Substitutions in a minibinder against a DUF3467 domain-containing protein

Target, a DUF3467 domain-containing protein from Microbacteriaceae: MTDEAGAPPIAVTVPPKQEVGSFADFAGIWHTPNTFVLDFLSLTSPGPQQQLDEDGDVVGAMPARVAARVRVPAEQVFQLIAALQQQADQWLEETGRSEPPESWLPHR

Starting minibinder, 89 residues: SILIVAFPLDYRLGGHNHSLIGPAFFPEEKVEEFYRIVDRYQAALRRVDEEDPGNDRAVRRLLRNFFEEAFILMGDDYREKLQEWLRSQ

In the starting model, the binder's second strand paired with the target's strand from D25 to I29, and binder H16 and H18 rested on target W30. The binder's first strand and first helix met the target's C-terminal tail, S103 to R108. Its second helix covered target F26, L43 and M62 and reached the acidic E54 and D55. All structures and binding outcomes here were computed, not measured. Each candidate was compared with the template, the best design up to that point.

Variant N17I, modelled against the target, showed a large loss in predicted affinity. Binder N17, in the second strand, had only grazed target I29, W30 and H31, and with isoleucine no reliable complex was obtained. Such light contacts did not explain the size of the loss.

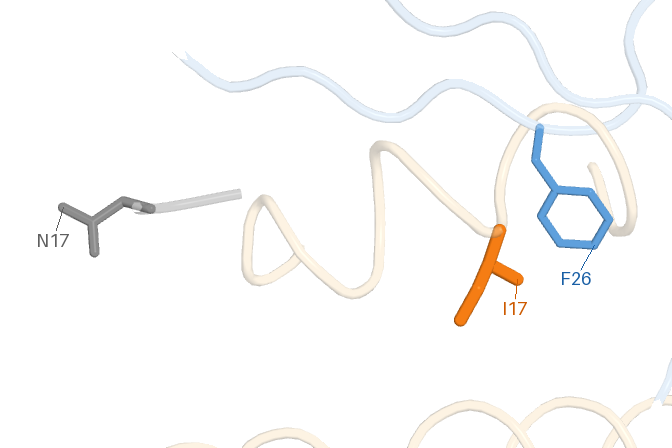
N17I overlaid on the template's pose near target F26, with the old side chain gray, the new one orange and target residues blue. Here and below, any dashes link polar atoms that lie close in one sampled model; only those that persist from model to model count as bonds in the text.

Relative to the template, I4Q made the design a far poorer predicted binder. Binder I4 lay in the first strand, at the fringe of target S103 and W104, and the glutamine variant could not be placed with confidence. A polar amide may have been a poor replacement for a hydrophobic, strand-favoring side chain.

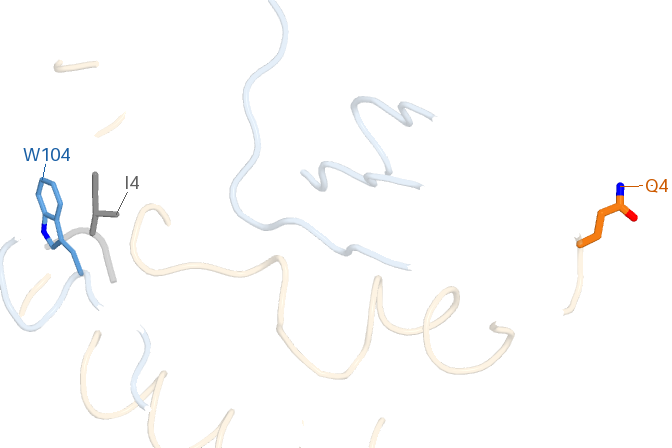
I4Q overlaid on the template's pose, with target W104.

H16F in the binder was expected to lower affinity sharply. This second-strand histidine had rested against target W30 and T32 and hydrogen-bonded to the backbone of H31. Phenylalanine is also aromatic but cannot form that bond, which may be why no dependable binding mode emerged.

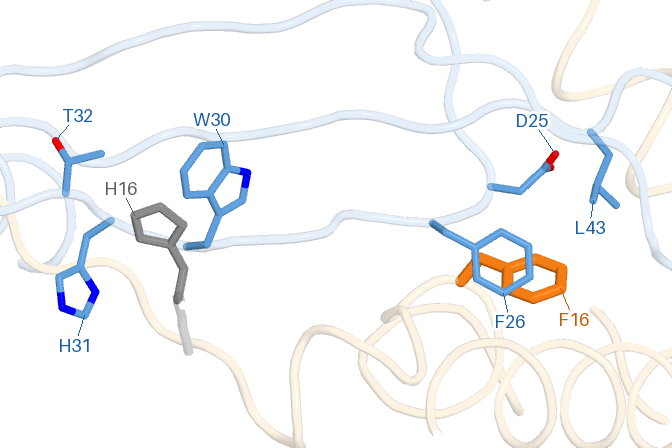
H16F overlaid on the template's pose, with target residues including W30, H31 and T32.

With H18Q in the binder, predicted affinity held, and the template was unchanged. Glutamine lay against target W30 as histidine had, suggesting that this second-strand position did not need a ring.

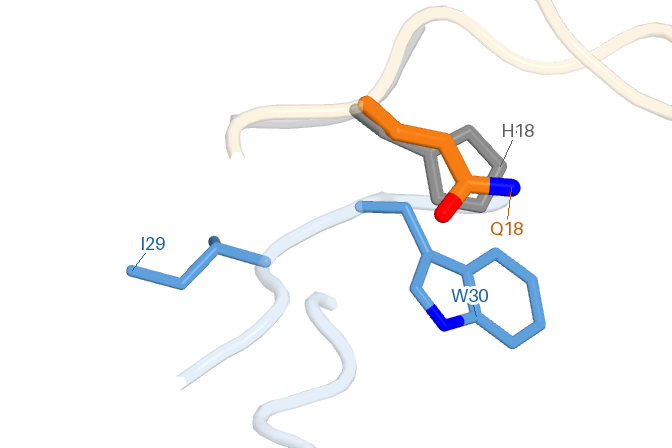
H18Q with target I29 and W30.

The Y35E variant was predicted to bind about equally well and was not kept. In the binder's first helix, glutamate retained tyrosine's contact with target H107 but lost its hydrogen bond to the S103 backbone. Elsewhere, binder P23 left target F26, while binder F71 met target P46 and G47 and binder Y78 met target L43. These changes may have offset one another.

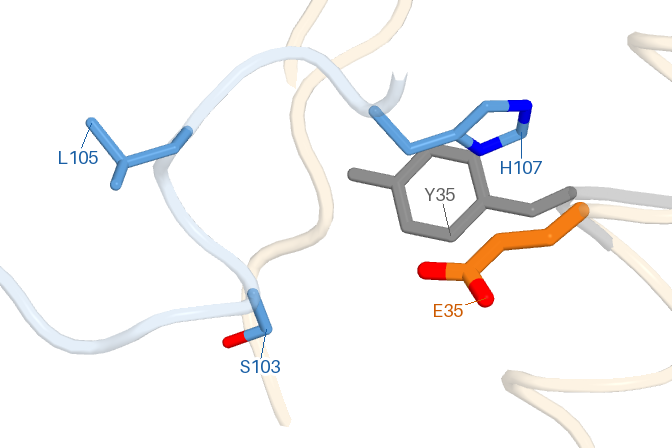
Y35E with target S103, L105 and H107.

Variant Q42R showed essentially no change in computed affinity and was set aside. Binder Q42, in the first helix, had brushed target R108. Arginine hydrogen-bonded to the backbone of target H107, and binder V38 also reached that histidine, but the added contacts brought no evident benefit.

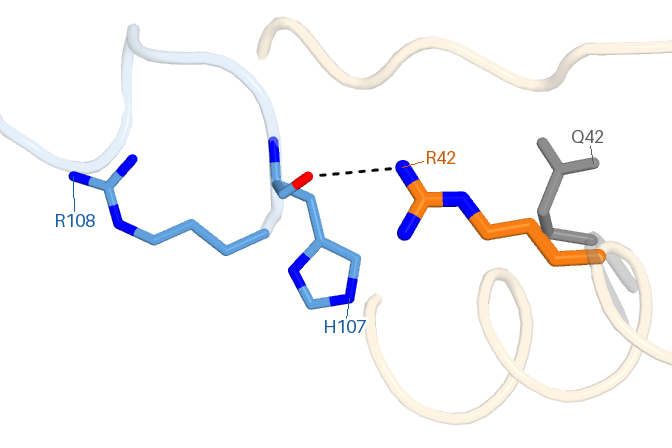
Q42R with target H107 and R108.

Compared with the template, P8Q gave a better predicted binder and was carried forward. In the binder's first strand, proline had leaned on target P106. Glutamine instead formed a backbone-to-backbone hydrogen bond with target H107, and both hydrogen-bonded to and lay along R108. Binder I4 gained contact with target W104 and binder A6 with target L105 and P106, although binder P23 left target F26. Proline lacks a backbone NH and restricts strand geometry, so replacing it plausibly let the strand pair more fully with the target's tail.

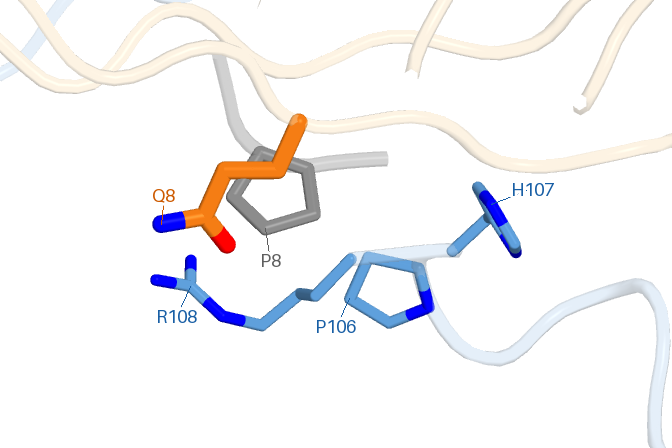
P8Q with target P106, H107 and R108.

D10Y, made on the P8Q template, was expected to reduce affinity greatly. Binder D10, in the first strand, had formed a salt bridge with target R108. The bulky, neutral tyrosine could not supply that charge pairing, and the variant had no trustworthy placement on the target.

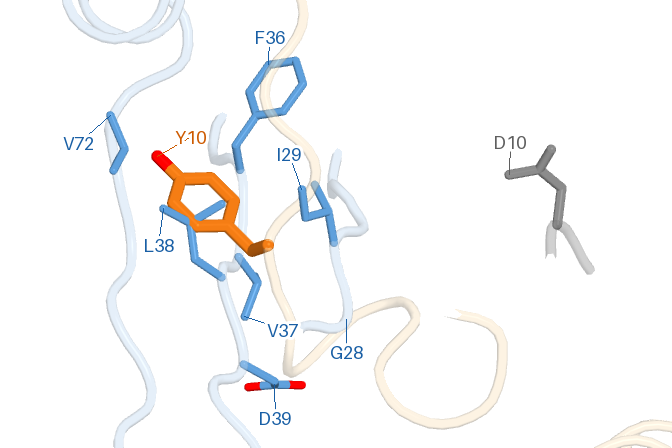
D10Y overlaid on the template's pose, with target G28, I29, F36 to D39 and V72.

When D10S was put into the binder, predicted affinity fell steeply. Serine also removed the charge facing target R108 and left the complex uncertain. Since small and large neutral residues fared alike, the missing carboxylate was a likelier cause than size.

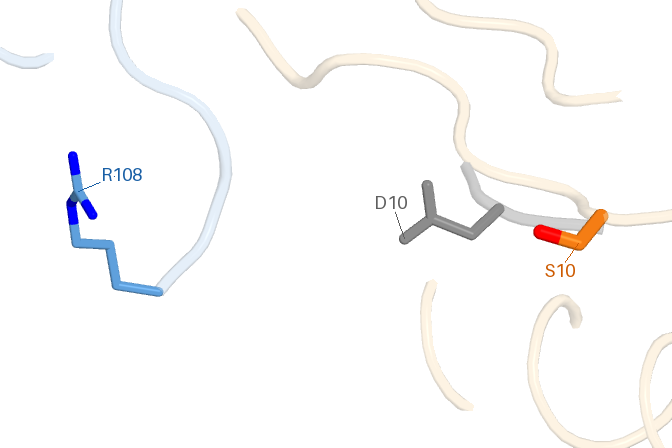
D10S with target R108.

The L82R variant was predicted to bind better and became the template. In the binder's third helix, leucine had sat against the acidic target D25. Arginine formed a salt bridge with it, probably a better match for a charged neighbor. Binder W85 and Q89 gained contact with target F23. The model also lost binder I4's contact with target W104, binder Q8's backbone bond to target H107 and binder R79's hydrogen bond to the backbone of target L43.

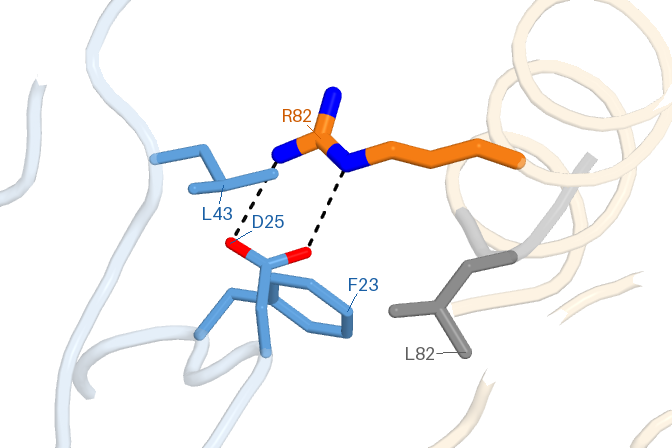
L82R with target F23, D25 and L43.

Variant D76G, built on P8Q+L82R, showed a gain in computed affinity and was retained. Neither residue at this binder loop position touched the target consistently. Binder I4 regained target W104, binder Q8 recovered its backbone bond to target H107, and binder D39 settled against that histidine, while binder W85, L86 and Q89 left target F23. The effect was presumably indirect, with glycine's backbone freedom perhaps letting the binder sit better against the tail.

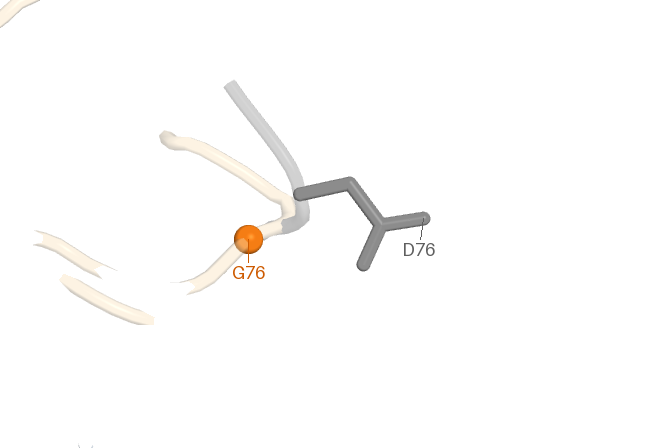
D76G, with no target residue near enough to be drawn.

Relative to the P8Q+L82R+D76G template, N17Q gave an equivalent predicted binder and was not adopted. Like asparagine, glutamine only skimmed target I29, W30 and H31. Taken with N17I, this suggested that a polar amide suited the position better than a branched hydrocarbon.

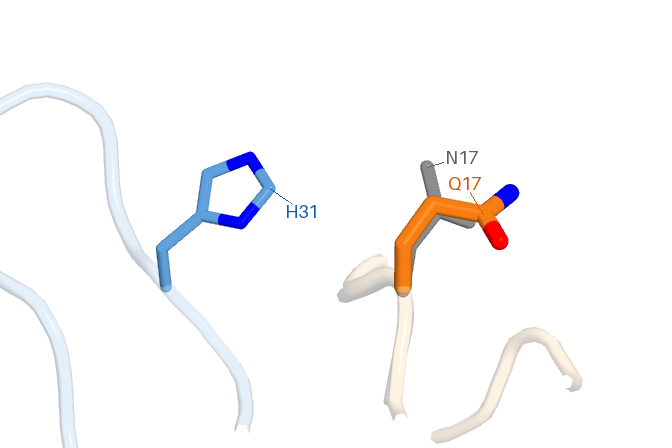
N17Q with target H31.

D77N in the binder was expected to leave affinity intact, and the template stood. Both loop residues rested on target P46, a contact that apparently did not depend on charge.

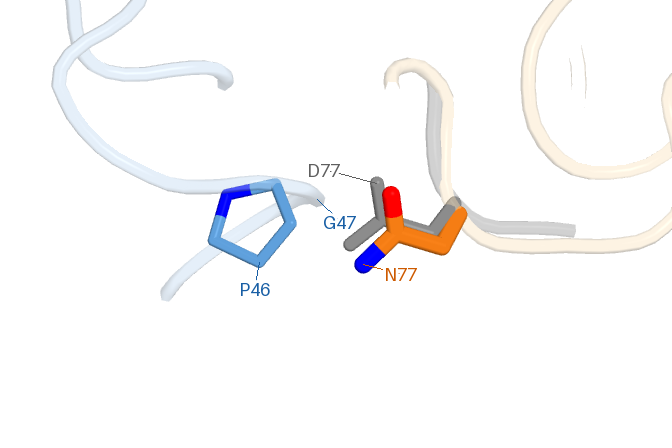
D77N with target P46 and G47.

With A24F in the binder, predicted affinity rose, and the substitution was kept. Binder A24, in the second strand, had contacted target D25 in the starting design but had no consistent partner in the template. Phenylalanine reached target F26, and the pairing of aromatic side chains probably buried nonpolar surface that alanine was too small to cover.

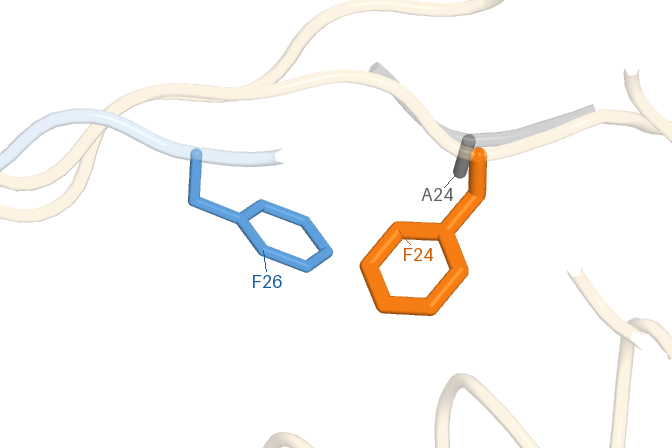
A24F with target F26.

The W85I variant was modelled as binding about as well as the new template and was not retained. Binder W85, in the third helix, had lain against target W104, whereas isoleucine made no lasting contact. That tryptophan pairing therefore appeared dispensable.

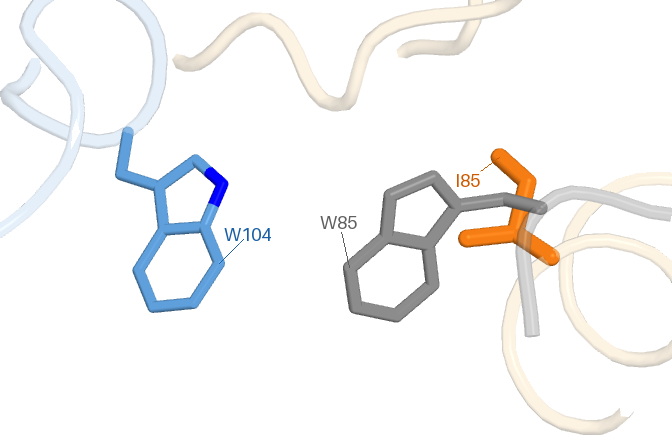
W85I with target W104.

Variant E68S showed no appreciable change in predicted affinity, leaving the template in place. In the binder's second helix, glutamate had rested on target G60, which the shorter serine scarcely reached. The contact seemed to contribute little.

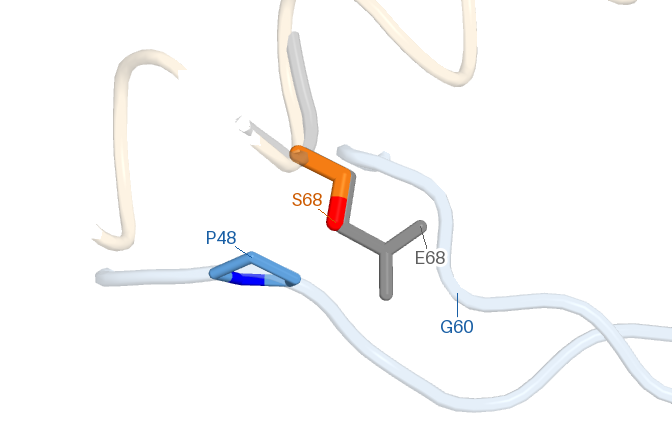
E68S with target P48 and G60.

The best design overall was P8Q+A24F+D76G+L82R. It was predicted to bind far better than the starting design, and its interface was modelled with confidence.

Final sequence: SILIVAFQLDYRLGGHNHSLIGPFFFPEEKVEEFYRIVDRYQAALRRVDEEDPGNDRAVRRLLRNFFEEAFILMGGDYREKRQEWLRSQ

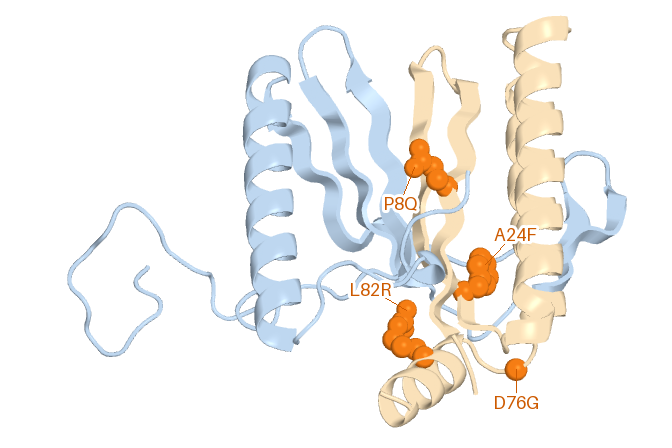
The final complex, with the target pale blue, the binder pale orange and side chains that differ from the start as orange spheres.

For this target, the predictions favored a binder that paired backbones at both the strand and the tail: binder S19 and I21 with target I29 and A27, and binder A6 and Q8 with target S103 and H107. They favored glutamine over proline at binder position 8, histidine at 16 beside target W30 and H31, and an aromatic ring at 24. That ring joined binder F67, F71 and Y78 over the hydrophobic surface around target F26 and L43. Complementary charges were also preferred, with binder D10 opposite target R108 and binder R82 opposite target D25, as was glycine at binder loop position 76.

The substitutions tried at binder positions 18, 35, 42, 68, 77 and 85 were tolerated without predicted gain. The changes to avoid, according to the models, were neutral replacements for binder D10, glutamine in place of the hydrophobic I4, phenylalanine in place of the hydrogen-bonding H16, and isoleucine in place of an amide at 17.